Mutating a minibinder against a Lachnospiraceae phosphoesterase

The target is a phosphoesterase from Lachnospiraceae: MENNAAEQIKVLVVSDSHGRNENLKKAVANMRGSHCRMFHLGDFQCDPDDIYDLAGVPVDMVRGNCDSSLCGVPLSKIVEIGGYRILLTHGHQYAGFDSIGSMSELARANDVSIVMCGHTHIPHVEQRNGVYVVNPGSISRPRQEGHQPSYLVMNIEQGRVDFVPVYLT

The starting minibinder is the first parent sequence: GIASLLDQLLAIFRENRIDSSVTRAALERATSLFRRLERKVAEVGPVSALSKSDQPKLGAVRFLYYNMVDRYRREQAAERAAQ

Here is the predicted structure of the unmutated complex.
Amino acid sequence: MENNAAEQIKVLVVSDSHGRNENLKKAVANMRGSHCRMFHLGDFQCDPDDIYDLAGVPVDMVRGNCDSSLCGVPLSKIVEIGGYRILLTHGHQYAGFDSIGSMSELARANDVSIVMCGHTHIPHVEQRNGVYVVNPGSISRPRQEGHQPSYLVMNIEQGRVDFVPVYLT
Amino acid sequence: GIASLLDQLLAIFRENRIDSSVTRAALERATSLFRRLERKVAEVGPVSALSKSDQPKLGAVRFLYYNMVDRYRREQAAERAAQ
């Protein structure tokens, strides 16, 4: 008999807030304290401490193309949680060719099974060659049809992962 | 050729993953190979002229190389600040 109650992991994943944190605050509130971590995938365009302060949980953050290289936030980061190695990156360097194929090669080189990227402002969840490639969309400046700000909830339970896109109205 | 250079660089990046520190020796080796790679890629012309197997590898190698440079520079800046 497994003890499932102790190993439910929920992570709030956001990107591309572009200096406007109102919807990010709503996303945090919508989680109702159920998440243990937050990932911000770049283009925060504010003092990183503003993100750390509003999150209420530990934050893993990477910088995007609109963020200063002097802010102390790395371009990419590997996070280990729930038995998964996860690459966080903004993804702005992949333009112009098979970005999914390149992300798969990047995942192989770093022994990760999940790559999380932003930049496009378009939510996406795909699995290709045993690797998840996911994008929460933009919490502030959505570009997909309907233009609803979005974020992603990653759930890990019993060694299985799933990704739930959430749209703000 | 291009395929061999791509595979050599990916091998270096597997031993110097994003979550590890970067030694000067590793960066110097990657830089030497990366410069050779980019010269050969420029001789081919557009990236679309590369083989379908090389195209995704080139994207990953470019990303990983510039990530390695950024990590090294950030680590060096942190060491200088601590002195």
């Amino acid at each position: 008999m497994e003890n499932n109650a102790a190993e439910q992991i929920k992570v709030l994943v956001v990107s591309d807030s572009h200096g406007r944190n109102e919807n990010l605050k709503k996303a945090v509130a919508n989680m109702r304290g159920s998440h243990c971590r937050m990932f911000h995938l770049g283009d925060f365009q504010c003092d990183p401490d503003d993100i750390y302060d509003l999150a209420g949980v530990p934050v893993d953050m990477v910088r995007g193309n609109c963020d200063s290289s002097l802010c102390g936030v790395p371009l990419s980061k590997i996070v280990e949680i729930g038995g998964y190695r996860i690459l966080l990156t903004h993804g702005h360097q992949y333009a112009g060719f098979d970005s999914i194929g390149s992300m798969s090669e990047l995942a192989r080189a770093n022994d990760v099974s999940i790559v999380m990227c932003g930049h496009t402002h378009i939510p996406h969840v795909e699995q290709r060659n045993g690797v998840y490639v996911v994008n929460p969309g933009s919490i502030s400046r959505p570009r997909q049809e309907g233009h609803q700000p979005s974020y992603l909830v990653m759930n890990i339970e019993q060694g299985r992962v799933d990704f739930v896109p959430v749209y703000l109205t | 050729g291009i395929a061999s250079l791509l595979d050599q660089l990916l091998a270096i990046f597997r031993e110097n993953r994003i979550d590890s520190s970067v030694t000067r020796a590793a960066l110097e080796r990657a830089t030497s190979l990366f410069r050779r790679l980019e010269r050969k890629v420029a001789e081919v012309g557009p990236v679309s002229a590369l083989s379908k197997s090389d195209q995704p590898k080139l994207g990953a190698v470019r990303f990983l190389y510039y990530n390695m440079v950024d990590r090294y520079r950030r680590e060096q800046a942190a060491e200088r600040a601590a002195q």

All structures and effects on binding described here come from a computational model, not from measurement.

Trial 1 makes the mutations I18->V/V47->L/P56->G/R74->E. The binder's loop residue I18 lies against target S76, K77, I78, L87 and N110, while V47 has no steady partner. In helix 3, P56 meets target G101 and S102, and R74 touches target G72 and P74 near the like-charged R63. Per the model, these mutations probably leave affinity about the same, and the parent sequence is kept. V18 and G56 retain their backbone hydrogen bonds to target N110 and S102. E74 gains a salt bridge to target R63, but binder D19 and D70 lose their salt bridges, so gains and losses may cancel.

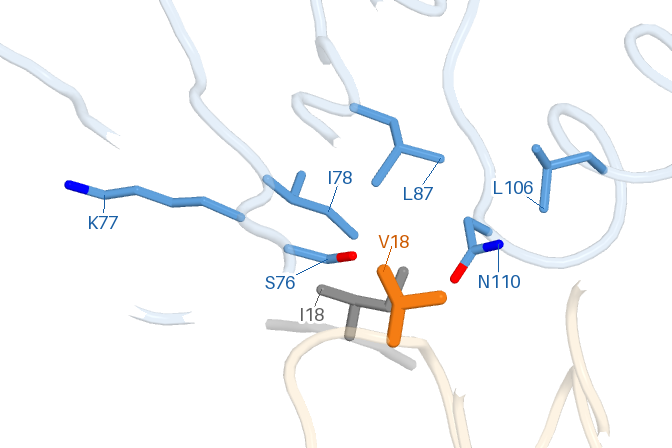
I18->V, with the old side chain in gray, the new one in orange, and target residues including I78, L87 and N110 in blue. In every panel, a dashed line is a polar contact in that particular model; the text counts only contacts that most of the models share.

Trial 2 tests D19->T/V47->M/K57->N/N67->Q. Binder loop residue D19 forms a salt bridge with target R85; in helix 3, K57 rests against target E105 and N67 grazes target L75 and S76. The variant's affinity is estimated to be far lower than that of the parent sequence. The model cannot place it reliably, so there are no new contacts to read. Removing charges that complement the target may contribute.

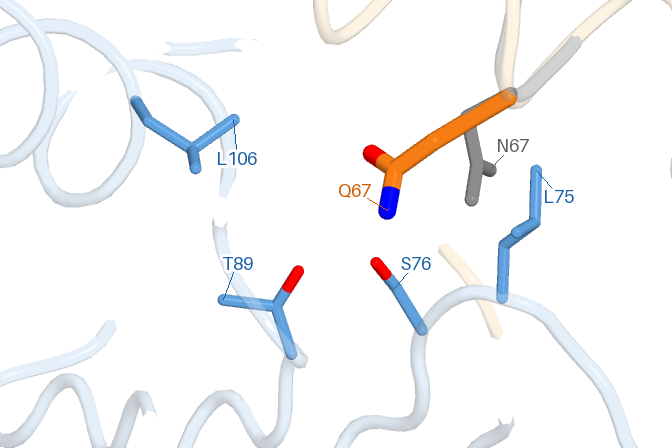
N67->Q, with the variant laid onto the parent's pose, near target L75, S76, T89 and L106.

Trial 3 makes D19->L alone. Besides pairing with target R85, the aspartate touches target I78 and sits near the like-charged E80. The mutation is predicted to be a large setback, and no dependable bound arrangement emerges. This partly charged site probably suits a small carboxylate better than a hydrocarbon. The salt bridge cannot be the whole explanation, however, since trial 1 loses it without a net penalty.

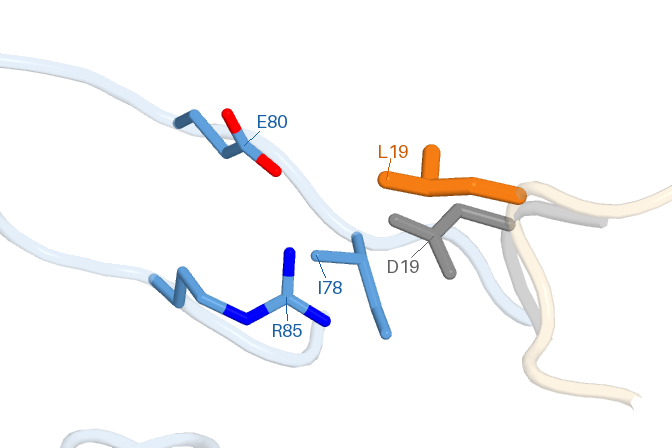
D19->L beside target I78, E80 and R85.

Trial 4 combines K57->D/F63->Y in helix 3, where K57 adjoins target E105 and F63 nestles among target S76, T89, Y94 and L106. After these mutations, predicted affinity is much lower, and the binder's placement is uncertain. Aspartate could repel target E105, and the tyrosine hydroxyl could lack room or a partner, but the two effects cannot be separated.

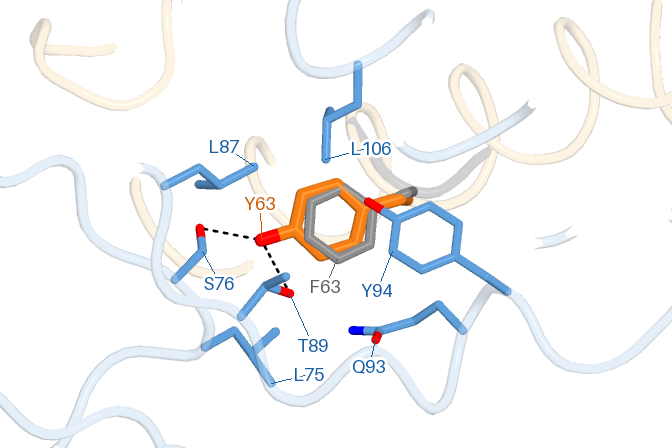
F63->Y among target residues including S76, T89, Y94 and L106.

Trial 5 introduces L10->F/L64->F. L10 in helix 1 brushes target E105 and A109, and L64 in helix 3 leans on target L106. The predicted change in binding is a decrease. Yet F10 now sits against target A109, F64 reaches target L106, A109 and N110, and binder V47 and R62 meet target F97. These added contacts do not explain the loss; perhaps the larger rings fit poorly between the binder's helices.

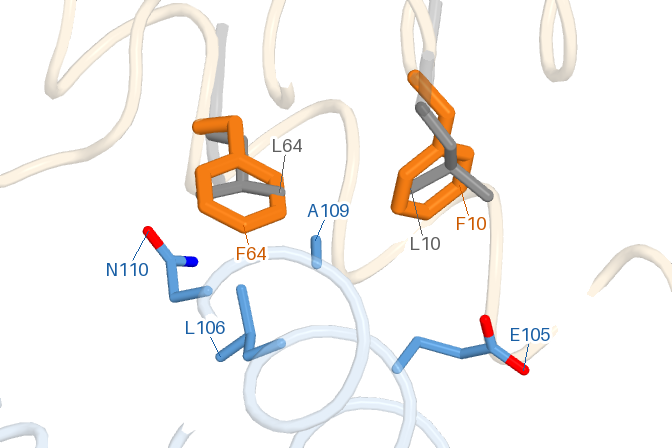
L64->F and L10->F near target E105, L106, A109 and N110.

Trial 6 makes D19->V/K57->E, changing the binder's partners for target R85 and E105, respectively. Should this pair be adopted, the target is expected to be held much more weakly. The model finds no convincing complex. Valine cannot pair with arginine, and glutamate would bring like charges together, so either mutation could be responsible.

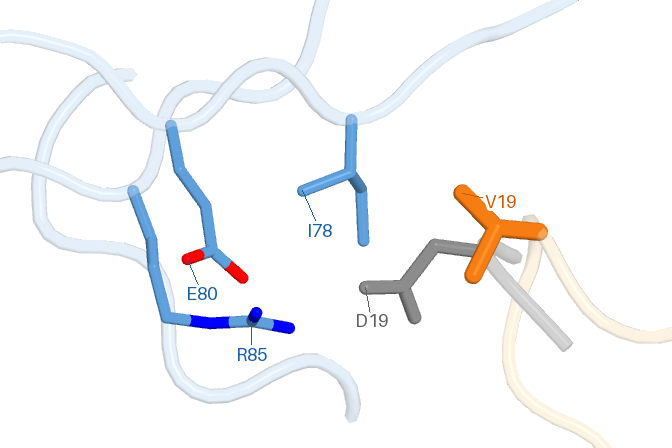
D19->V beside target I78, E80 and R85.

Trial 7 tests I18->Q. The isoleucine occupies the patch around target I78 and L87, with a backbone hydrogen bond to target N110. Per the model, the mutation probably lowers affinity sharply. Q18 keeps only its contact with target I78. Elsewhere, binder N67 gains a hydrogen bond to the backbone of target S76, while R74 loses its bond to target G72. A polar amide seems poorly suited to anchoring the loop on this largely nonpolar patch.

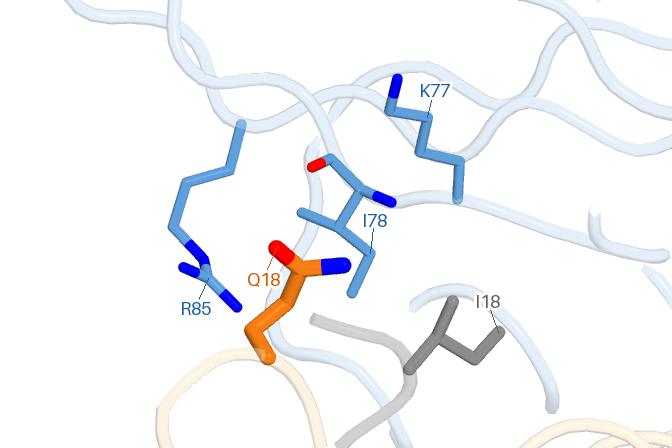
I18->Q, with the old binder laid onto the new pose, near target K77, I78 and R85.

Trial 8 makes I18->M/D70->E, changing the same loop residue and a helix 3 aspartate that pairs with target R63 and touches target L75. Affinity is estimated to be higher than that of the parent sequence, which this variant replaces. M18 lies against target L87 and N110 and preserves the backbone hydrogen bond. E70 keeps the aspartate's contacts, while binder R74 draws away from target R63, G72 and P74. A flexible nonpolar side chain may settle better in the loop site, or charge repulsion may ease, but neither mutation is tested alone.

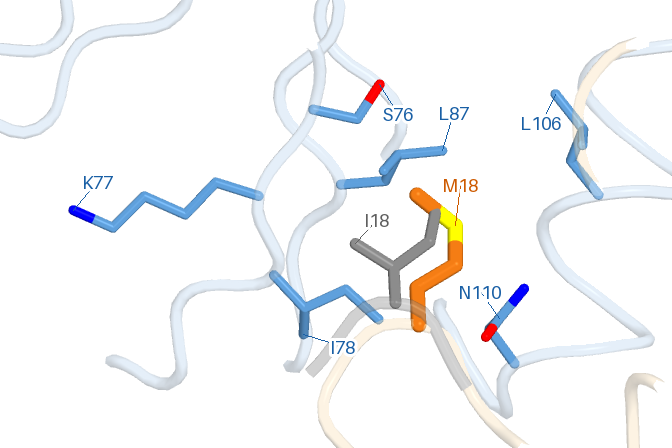
I18->M among target residues including I78, L87, L106 and N110.

Trial 9 introduces F13->E in helix 1, where the phenylalanine only skims target A109. The mutation is predicted to be a major setback. E13 skims the same residue, and binder E70 loses its salt bridge to target R63. Such small changes explain little, so the ring may matter mainly in supporting the binder's own fold.

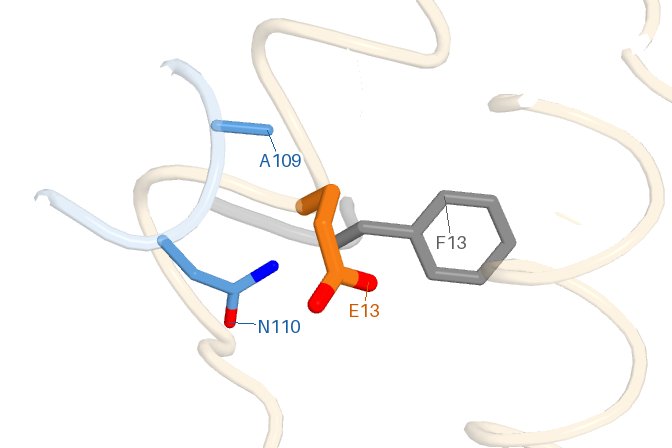
F13->E near target A109 and N110.

Trial 10 alters helix 3 with A60->I/F63->W/L64->A/R74->P. A60 meets target E105 and L106, F63 now meets target T89, Q93, Y94 and L106, L64 also contacts that leucine, and R74 grazes target P74. After these mutations, computed affinity is far lower, with no trustworthy placement of the binder. Crowding at positions 60 and 63, lost packing at 64 and a helix-disrupting proline are all plausible causes.

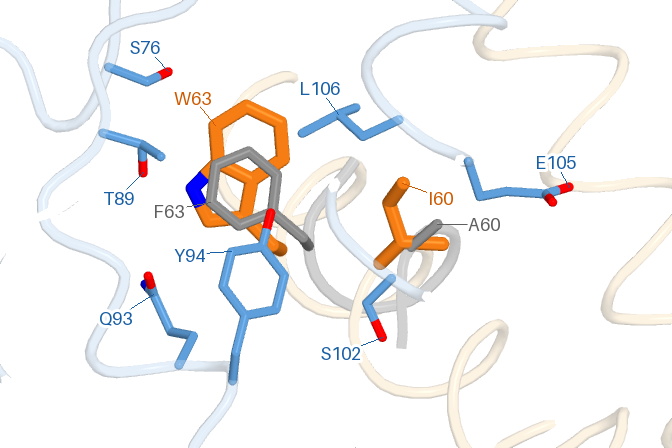
F63->W and A60->I near target residues including Q93, Y94, E105 and L106.

Trial 11 makes F63->Q alone, replacing the ring that lies among target T89, Q93, Y94 and L106. The predicted change in binding is an increase, and Q63 joins the parent sequence. Glutamine stays against target Q93 and Y94 and adds a hydrogen bond to the Q93 backbone. Binder M18 gains contact with target L106, although E70 loses its salt bridge. The likely advantage is a slender, flexible side chain that satisfies a backbone polar group, as phenylalanine cannot.

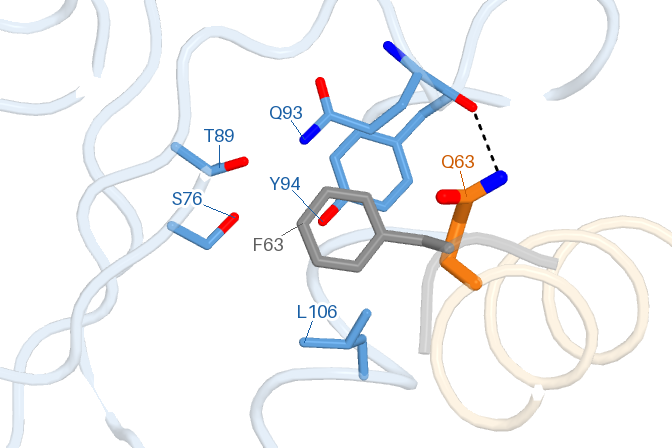
F63->Q among target S76, T89, Q93, Y94 and L106.

Trial 12 tests F13->A/L64->A, where F13 lightly touches target A109 and L64 rests on target L106. With this pair adopted, the target is expected to be held far more weakly. A64 scarcely reaches L106, A13 remains marginal, and binder Q63 loses its hydrogen bond. Gains elsewhere, including the restored E70 salt bridge, do not compensate. Shortening both side chains probably leaves gaps at the interface or within the binder.

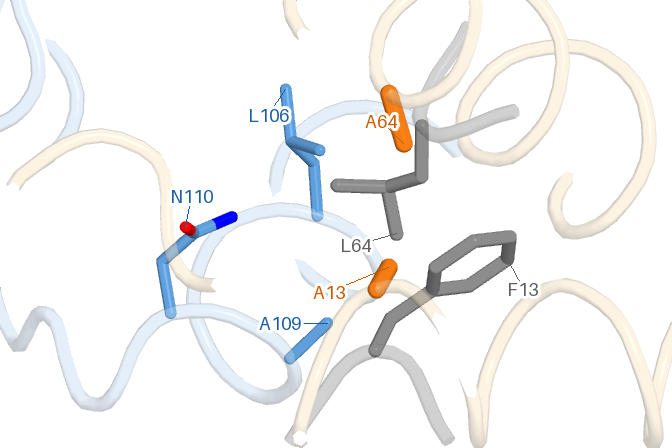
L64->A and F13->A near target L106, A109 and N110.

Trial 13 introduces L10->I/R17->W. L10 is at the fringe of target E105 and A109, while loop residue R17 touches target N110 and pairs with target D111, close to the like-charged R85. Per the model, the mutations probably reduce affinity greatly, and the complex is too uncertain to inspect. Tryptophan cannot make the salt bridge, which may matter, though the branched isoleucine could also disturb helix 1.

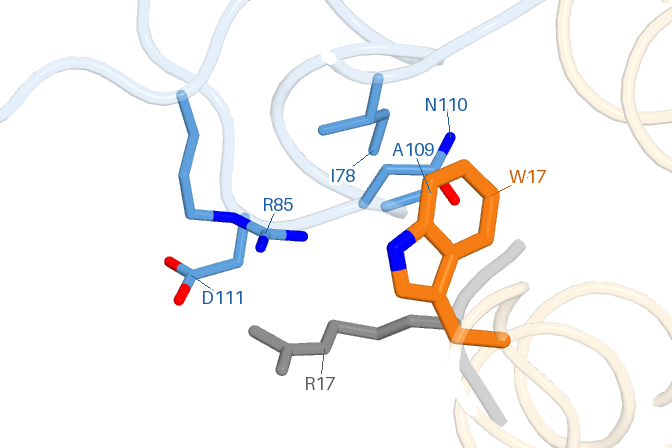
R17->W near target residues including R85, N110 and D111.

Trial 14 makes V47->R/K57->F/A60->M/L64->I. In the parent sequence, V47 touches target F97, and the other three line up against target S102, E105 and L106. The variant's affinity is estimated to be far below the parent's, and no reliable binding mode appears. Methionine may be too large for the alanine's place, but any of these mutations could contribute.

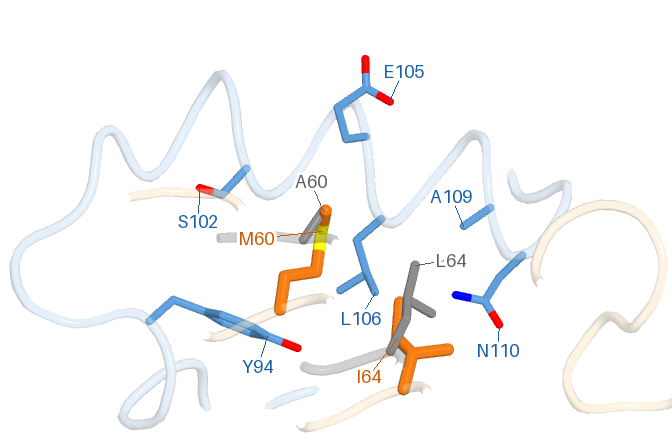
A60->M and L64->I facing target residues including S102, E105 and L106.

Trial 15 tests R17->K/S53->E/Q55->L/E75->Q. R17 pairs with target D111 near target R85. In helix 3, Q55 brushes target F97 and S102, while S53 and E75 have no lasting target contacts. The set is predicted to be an improvement and becomes the parent sequence. K17 keeps the salt bridge without the close approach to R85, and L55 settles against target F97. Binder R62 also meets F97, and P56 reaches target D98. Less repulsion and better nonpolar cover of the ring are likely reasons, though no single mutation can be credited.

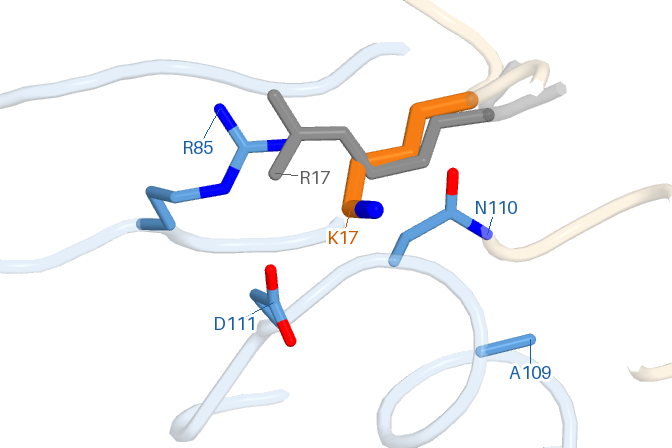
R17->K near target R85, A109, N110 and D111.

Trial 16 makes K17->R/M18->I/L55->Q/Q63->F, restoring the starting residues opposite target D111, L87, F97 and Q93, respectively. After these mutations, modelled affinity is much lower. R17 again approaches target R85, I18 lacks methionine's contact with target L106, Q55 hardly reaches F97, and F63 cannot hydrogen-bond to Q93. Since E53, E70 and Q75 remain, the earlier gains probably depend on at least some of the reverted positions.

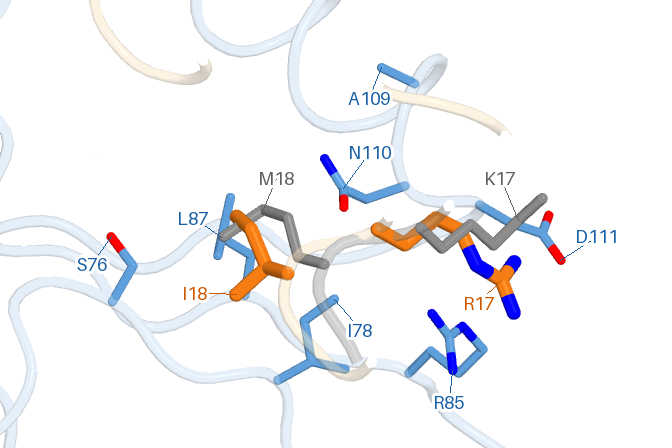
M18->I and K17->R near target residues including I78, R85, L87 and D111.

Trial 17 introduces K17->L alone, replacing the lysine that lies along target N110 and pairs with target D111. The predicted change in binding is a large decrease. Leucine still touches N110 but loses D111 entirely. This suggests that position 17 needs its positive charge and that a hydrocarbon chain is not enough.

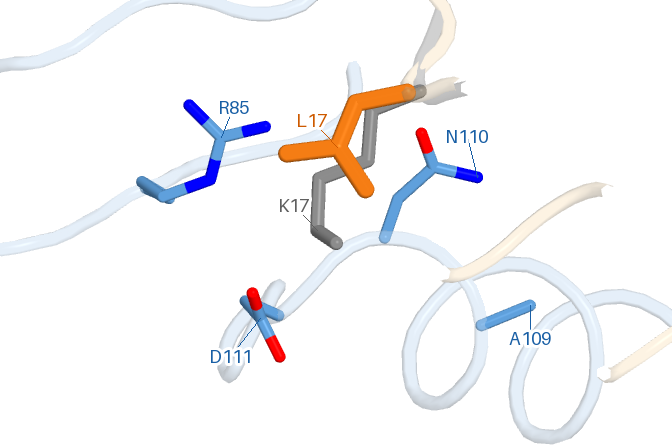
K17->L near target R85, A109, N110 and D111.

Trial 18 tests M18->R/D19->E/L55->I/L58->V. M18 sits among target I78, L87, L106 and N110, D19 pairs with target R85, and both leucines cover target F97. Should these mutations be adopted, the target is predicted to be held much more loosely. The binder shifts, and R18 and E19 lose steady contact with the target, while I55 and V58 stay on F97. A charge at the nonpolar anchor may dislodge the loop, in keeping with trial 7, although that mutation is not isolated here.

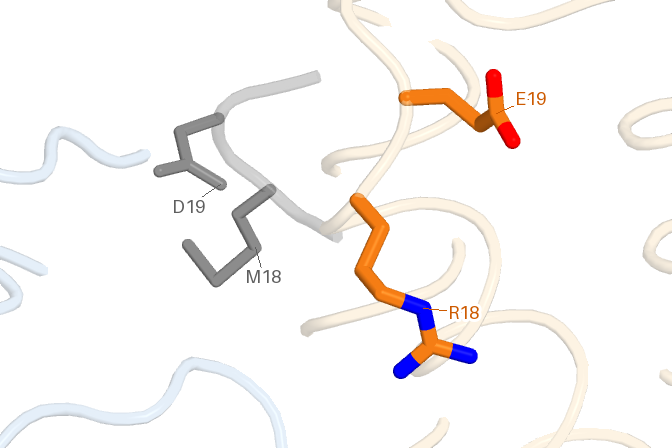
M18->R and D19->E, with the old binder laid onto the new pose and no target residue close enough to draw.

The best design is the parent sequence from trial 15, which is predicted to bind far better than the start. It carries R17->K/I18->M/S53->E/Q55->L/F63->Q/D70->E/E75->Q, and its sequence is: GIASLLDQLLAIFRENKMDSSVTRAALERATSLFRRLERKVAEVGPVSALSKEDLPKLGAVRQLYYNMVERYRRQQAAERAAQ

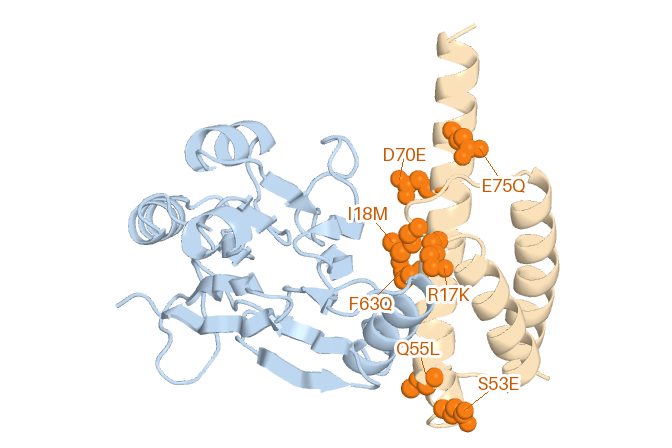
The final complex, with the target in pale blue, the binder in pale orange and side chains that differ from the start as orange spheres.

The predictions favor a binder that holds this target with the loop at positions 17 to 19 and one face of helix 3. In the loop, they favor lysine at 17 for target D111, a nonpolar residue such as methionine at 18 for the patch around target L87, and aspartate at 19 beside target R85. Along the helix, they favor glutamine at 63 for the backbone of target Q93. With less certainty, because the evidence comes from combined mutations, they favor leucines at 55 and 58 over target F97, lysine at 57 beside target E105, and alanine at 60 and leucine at 64 against target L106.

The same predictions argue against removing the charges at binder positions 17 and 19, placing a polar side chain at 18, or giving up F13 despite its slight contact with the target. Acids at 57, larger residues at 60 and 63, and replacements for L64 appear only in variants predicted to bind more weakly. Added contact alone is a poor guide, since the favored side chains match the charge, polarity and space of their sites.